Engineer: The target is isopropylmalate/homocitrate/citramalate synthase from Nostocales, possibly one domain of it: MKKSNSTNRNDFIYPYGRYYGKVKPENLAFNANLQEFAQKLSFITGLETSGKLTPEEAYNQIEALWEQLKHSTKMLGIGNHDSDS

The starting minibinder is: NSEEEELTEEEREERKKKRKRELKTILKFLRKLAIDWVKETGADGADLAYSIVRAILRLVLKKLGGDDDLEDIVKDFLKELEEELKAQ

Predicted structure:
């Protein structure tokens, strides 16, 4: 199958899930987890760029949040192979 | 709309530099996190890791205002990341 993968930046910036076709409950919960992560990611990196955290301190905090996100993808069955029931 | 356009060229350029610096820091962290995840899960995890990073960056771009320069940076990053994750 040919991929006309996001070669155009306008295609790239379309909101995730705007016109996706199917909405599964786990995708809604996952989207909420992504939004929470993105907010905290932006906050922590802002502290790092303003000198309030070292790069190592910022990464450690983000890594902890990332682990929570990974755990939630597993619990929600994100990735289709496990949630195909 | 001269009354409501108070930003000088200097202030506008300074804000753009600040947003760009913050984005590059975010990209640096996400690259490392995604690579480590794929190393953990193997090649089968690459599509999921990429999709998650892509979704996160869409949300980040919405917060930063959707500037064309920032969008180009993210697009280039995602192309490189996809190749890098497949190579794990």
């Amino acid at each position: 199958m040919k991929k006309s993968n996001s070669t155009n930046r306008n295609d790239f910036i379309y909101p995730y899930g705007r016109y996706y076709g199917k909405v599964k409950p786990e995708n809604l919960a996952f989207n909420a987890n992504l939004q929470e992560f993105a907010q905290k990611l932006s906050f922590i990196t802002g502290l790092e760029t303003s000198g309030k955290l070292t790069p190592e301190e910022a990464y450690n905090q983000i890594e902890a949040l990332w682990e929570q996100l990974k755990h939630s993808t597993k619990m929600l069955g994100i990735g289709n192979h496990d949630s195909d029931s | 709309n001269s009354e409501e356009e108070e930003l000088t060229e200097e202030e506008r350029e300074e804000r753009k530099k600040k947003r760009k610096r913050e984005l590059k820091t975010i990209l640096k962290f996400l690259r490392k996190l995604a690579i480590d995840w794929v190393k953990e899960t193997g090649a089968d995890g690459a599509d999921l890791a990429y999709s998650i990073v892509r979704a996160i960056l869409r949300l980040v771009l919405k917060k930063l205002g959707g500037d064309d320069d920032l969008e180009d940076i993210v697009k280039d990053f995602l192309k490189e990341l996809e190749e890098e994750l497949k190579a794990q």

Analyst: All structures and binding effects here are model predictions, and experiments might show something different.

Engineer: What happens if the binder swaps L to K at position 30, K to D at 75 and E to F at 82?

Analyst: It is expected to be a much weaker binder, with no reliable placement on the target. L30, in the first helix, lay against target L41, while the other two made no lasting contact. Putting a charge against that hydrophobic surface is a plausible cause.

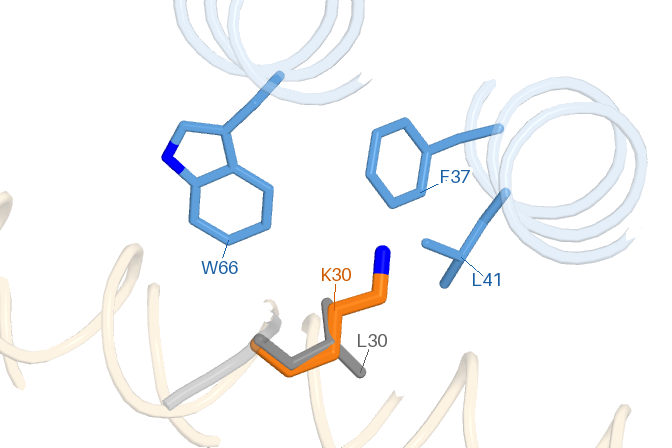
L to K at 30, overlaid on the earlier pose near target F37, L41 and W66, with the old side chain gray, the new orange and target residues blue. Dashes in these pictures mark polar contacts in a single prediction; the description keeps to bonds found in a majority of the models.

Engineer: What about R to Y at 21, K to R at 32 and E to I at 71?

Analyst: Predicted binding is about the same. Y21 settles against target T49, which arginine only grazed, and R32 keeps the contact with target Y59. Binder I71 and K62 reach target R9 and I13 respectively, without evident benefit.

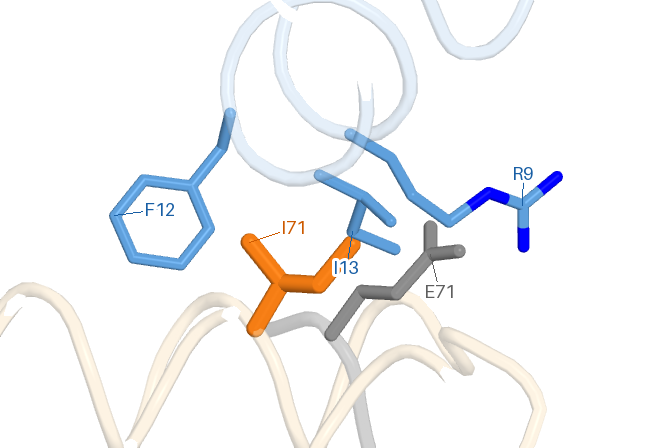
E to I at 71, with target R9, F12 and I13.

Engineer: And L to T at 33, R to Q at 58 and K to R at 63?

Analyst: By the model, this variant is far less likely to bind. L33 touched target Y59, E63 and W66, while threonine reaches only W66. Q58 loses faint contacts, and R63 stays on target Q39. A polar, beta-branched residue may suit position 33 poorly, though no swap is isolated.

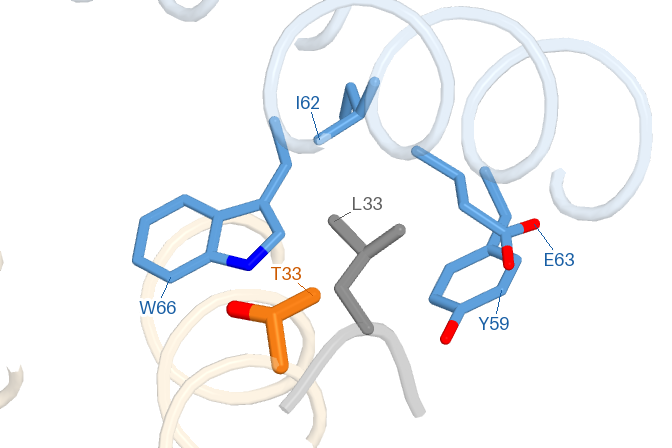
L to T at 33, with target Y59, I62, E63 and W66.

Engineer: How do T to D at 25, W to Y at 37 and E to N at 71 fare?

Analyst: Expect a much weaker binder, which the model cannot dock convincingly. T25 had met target T45, and W37 target W66 and K70. The new charge or the smaller ring could be responsible.

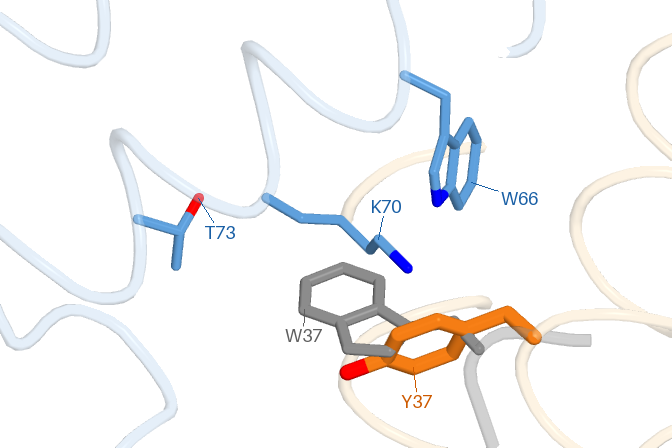
W to Y at 37, with target W66, K70 and T73.

Engineer: What of K to F at 18, T to E at 41 and E to D at 84?

Analyst: This is expected to be a stronger binder and becomes the best design so far. None of the old residues held a steady contact. F18 now covers target G46, T49 and S50, where glycine leaves room for a ring, and E41 forms a salt bridge with target K74. These additions at opposite ends of the first helix's contact face may both help, while D84 stays off the interface.

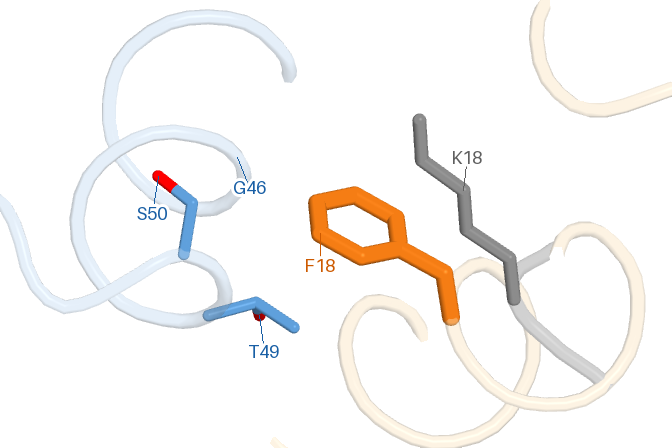
K to F at 18, with target G46, T49 and S50.

Engineer: From that design, what about F to Q at 29, L to I at 30 and R to Y at 58?

Analyst: Binding becomes far less likely, by the model. F29 spanned target T45, A58, Y59 and I62, but glutamine keeps only Y59. I30 touches target F37 and W66 as well as L41, and Y58 makes no lasting contact. I suspect the polar amide serves that largely hydrophobic patch badly.

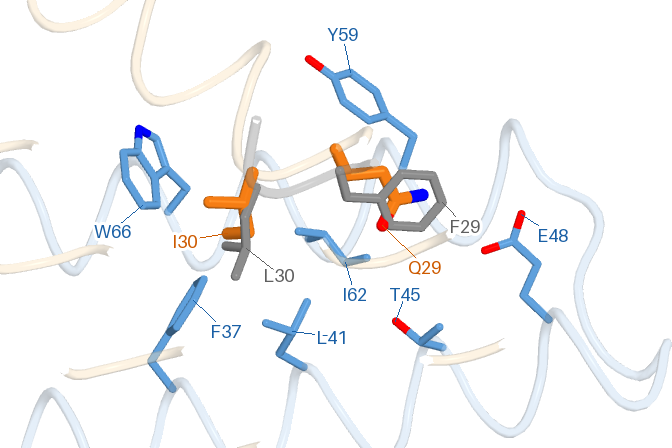
F to Q at 29 and L to I at 30, with target residues including L41, Y59 and I62.

Engineer: And E to Q at 22 alone?

Analyst: It is expected to be a stronger binder, so it is now the best design so far. Q22 retains glutamate's hydrogen bond to target T45, adds one to the backbone of target S42, and rests against G46 and T49. An amide can donate hydrogen bonds as well as accept them, which probably explains the gain.

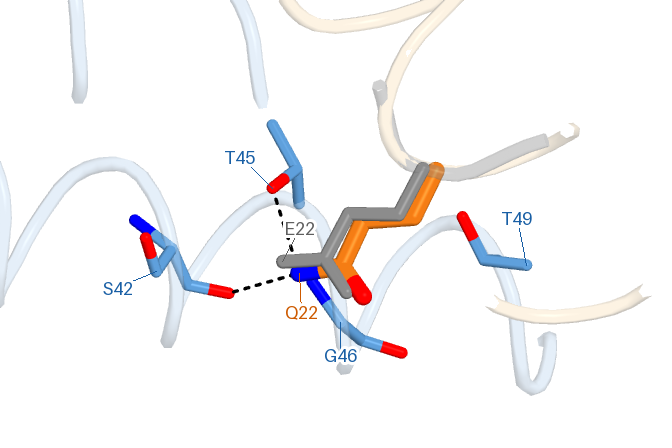
E to Q at 22, with target S42, T45, G46 and T49.

Engineer: With Q22 kept, what do I to T at 26, F to I at 29 and K to I at 63 do?

Analyst: They leave predicted binding roughly level. T26 stays on target L41 and now hydrogen bonds to T45. I29 holds only target Y59 and I62, while I63 adds target S42 to A38 and Q39. Gains and losses may cancel.

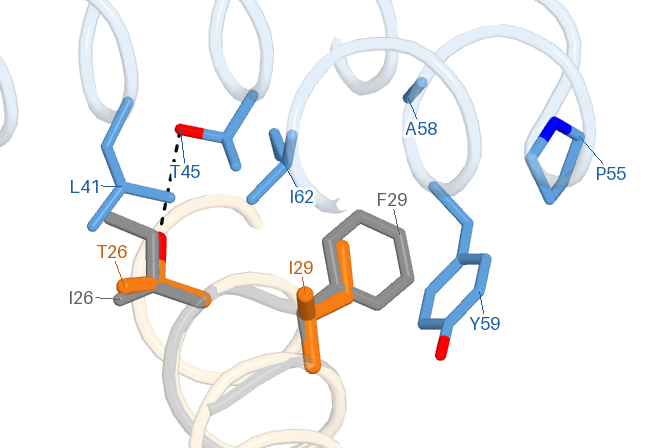
F to I at 29 and I to T at 26, with target residues including L41, T45, Y59 and I62.

Engineer: What about F to V at 29, L to F at 33 and I to Y at 56?

Analyst: The model finds this far less likely to bind and gives no dependable arrangement. I56, in the second helix, sat against target F37, where tyrosine may be too bulky. Valine may also be too small to replace F29.

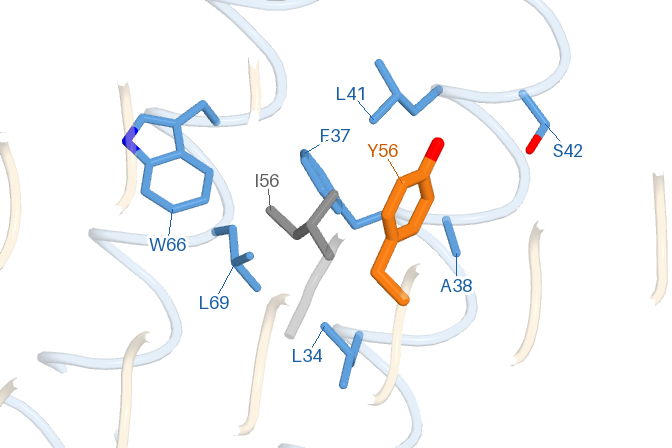
I to Y at 56, with target residues including L34, F37 and L41.

Engineer: And L to F at 33 by itself?

Analyst: It is expected to bind about equally well. The ring keeps target Y59, E63 and W66 and adds I62. That points to positions 29 or 56, or the combination, for the previous result.

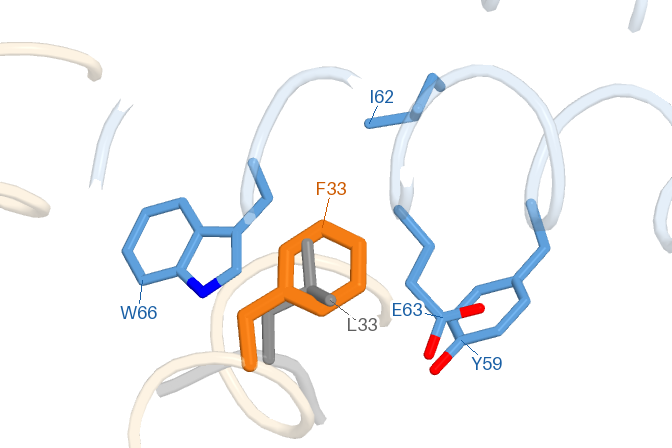
L to F at 33, with target Y59, I62, E63 and W66.

Engineer: How about L to V at 30, L to V at 33 and K to E at 63?

Analyst: A much weaker binder is expected. V30 loses target F37 and L41, and V33 retains only W66. Binder E63 reverses a charge and trades target A38 for S42. Valine may be too short at 30, and it favors helices less than leucine does.

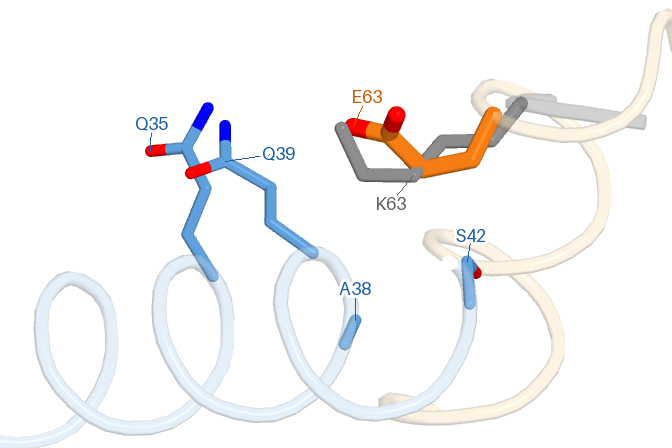
K to E at 63, with target Q35, A38, Q39 and S42.

Engineer: What about L to M at 30, L to A at 33 and I to M at 52?

Analyst: The likelihood of binding hardly moves, by the model. M30 keeps target F37 and exchanges L41 for W66, while M52 adds target L69 to F30 and W66. A33 touches only target W66, as threonine and valine did, so that loss cannot by itself explain their results. The flexible methionines may compensate, or alanine may suit the helix better.

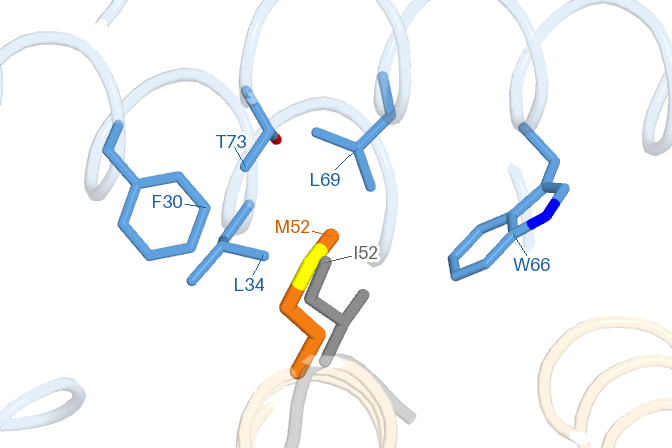
I to M at 52, with target F30, L34, W66, L69 and T73.

Engineer: And K to S at 75?

Analyst: Predicted binding is essentially unchanged. Neither side chain at this third-helix position engages the target.

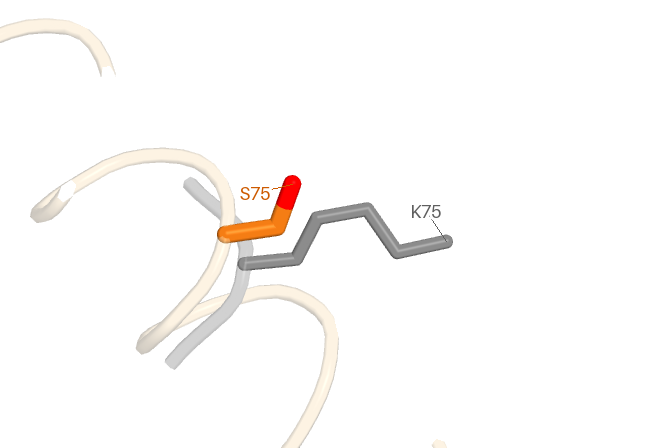
K to S at 75, with no target residue close enough to draw.

Engineer: What follows from Q to L at 22, L to I at 33 and D to Y at 47?

Analyst: This variant is expected to be a far weaker binder. L22 still touches target T45, but its side chain cannot make glutamine's hydrogen bonds. I33 reaches only target W66, and position 47 stays off the interface. The lost bonds and another beta-branched residue at 33 are both suspects.

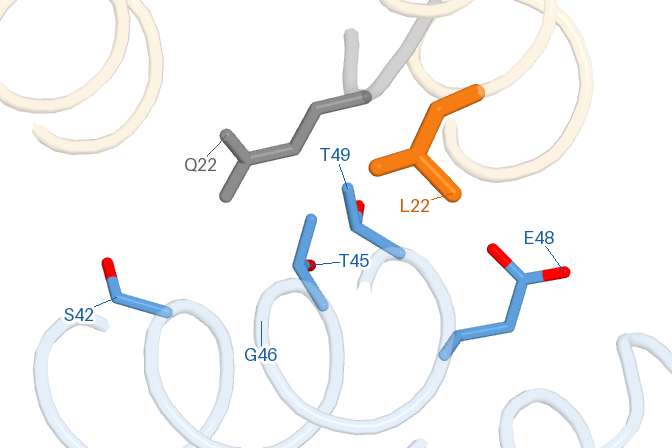
Q to L at 22, with target S42, T45, G46, E48 and T49.

Engineer: What does F to I at 29 do alone?

Analyst: It makes little difference to predicted binding. Isoleucine gives up target T45 and A58 but holds Y59 and I62, and binder T25 now meets T45. An aromatic ring seems optional here.

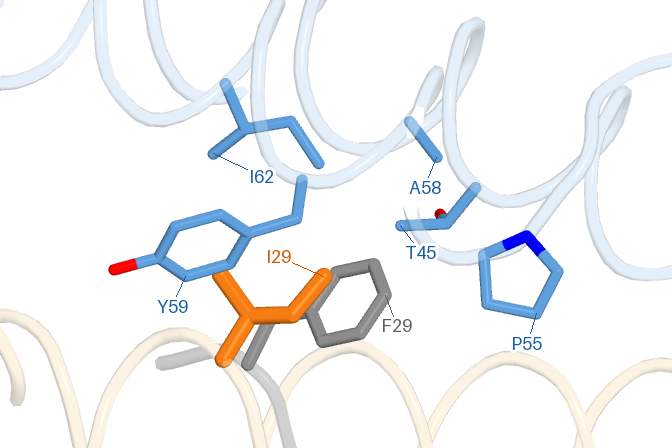
F to I at 29, with target T45, P55, A58, Y59 and I62.

Engineer: And F to W at 29?

Analyst: By the model, it is about as likely to bind. Tryptophan keeps phenylalanine's contacts and extends to target E48 and P55, so there is room, but extra coverage brings no clear gain.

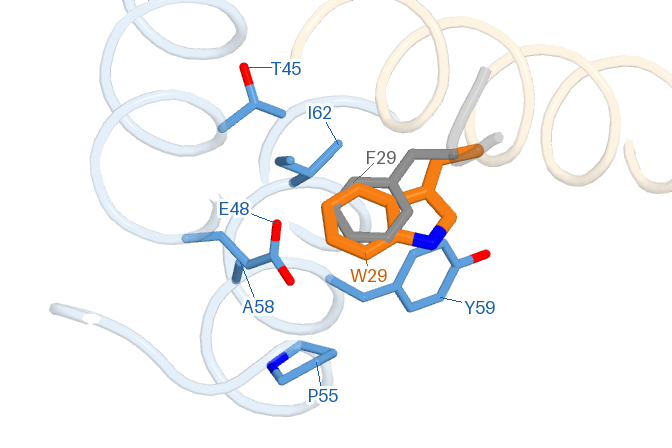
F to W at 29, with target T45, E48, P55, A58, Y59 and I62.

Engineer: What about F to N at 18, W to I at 37 and K to Y at 63?

Analyst: The expectation is a much weaker binder. N18 keeps only target T49, I37 holds target W66 but loses K70, and Y63 leaves target A38 and Q39 for S42. Removing the broad rings at 18 and 37 may matter, but the effects cannot be separated.

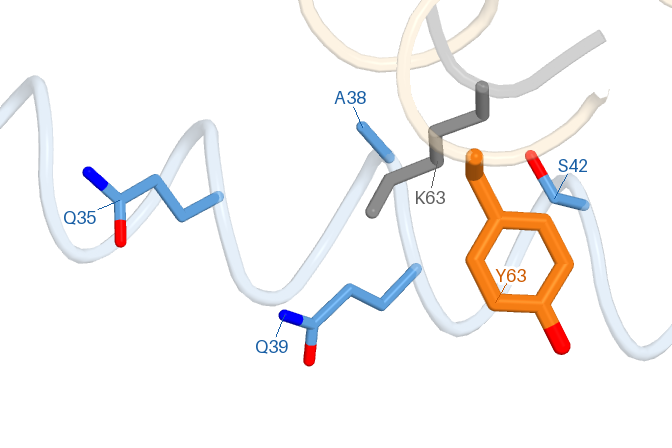
K to Y at 63, with target Q35, A38, Q39 and S42.

Engineer: And F to I at 29, D to R at 47 and A to S at 55?

Analyst: Expected binding stays about level. I29 again rests on target Y59 and I62, R47 finds no steady partner, and S55 only brushes target L34, as alanine did.

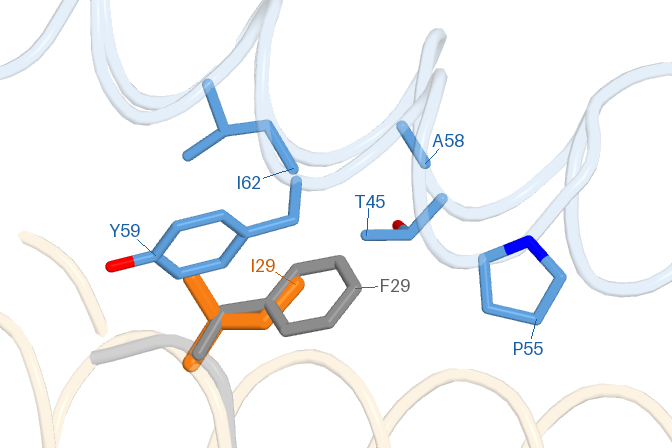
F to I at 29, with target T45, P55, A58, Y59 and I62.

Engineer: What about R to K at 54?

Analyst: The model sees no real change in binding. The positive charge is preserved, and neither residue holds on to the target.

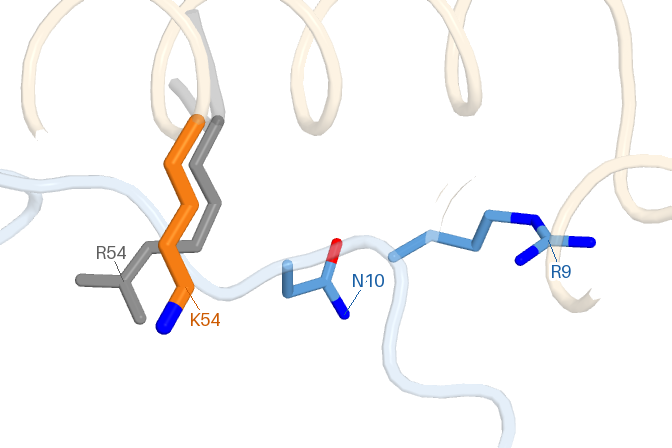
R to K at 54, with target R9 and N10.

Engineer: Which design is best overall?

Analyst: The one carrying K to F at 18, E to Q at 22, T to E at 41 and E to D at 84. It is expected to be a much stronger binder than the start, with a confidently modelled interface: NSEEEELTEEEREERKKFRKRQLKTILKFLRKLAIDWVKEEGADGADLAYSIVRAILRLVLKKLGGDDDLEDIVKDFLKELEEDLKAQ

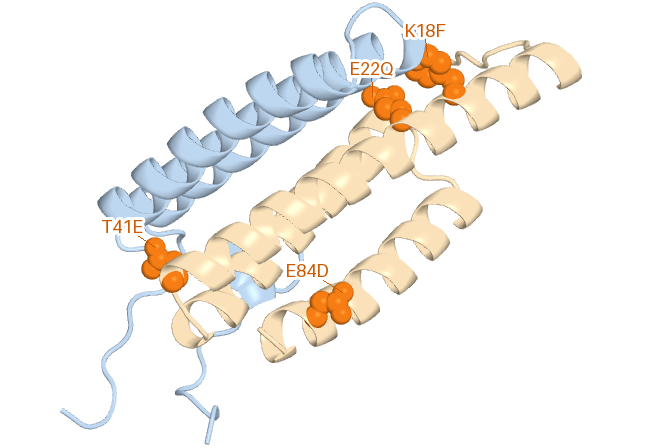
The final complex, with the target pale blue, the binder pale orange and changed side chains as orange spheres.

Engineer: What does this target want from a binder?

Analyst: The predictions favor a hydrophobic face built from the first two helices. Binder I26, F29, L30 and L33 cover target L41, Y59, I62 and W66, while binder I52, I56 and L59 meet target F30, F37 and L34. Position 29 accepts isoleucine, phenylalanine or tryptophan, and 33 accepts leucine or phenylalanine.

Around that core, they favor an amide at 22 for hydrogen bonds to target S42 and T45, the swap most clearly tied to a gain. The best design also has aromatic rings at 18 and 37, glutamates at 40 and 41 pairing with target K70 and K74, and K63 beside target A38 and Q39.

The predictions argue against charge at 25 or 30, glutamine or valine at 29, beta-branched residues at 30 or 33, leucine at 22, tyrosine at 56 and smaller side chains at 18 or 37. Each appeared alongside other swaps, so these cautions remain inferences.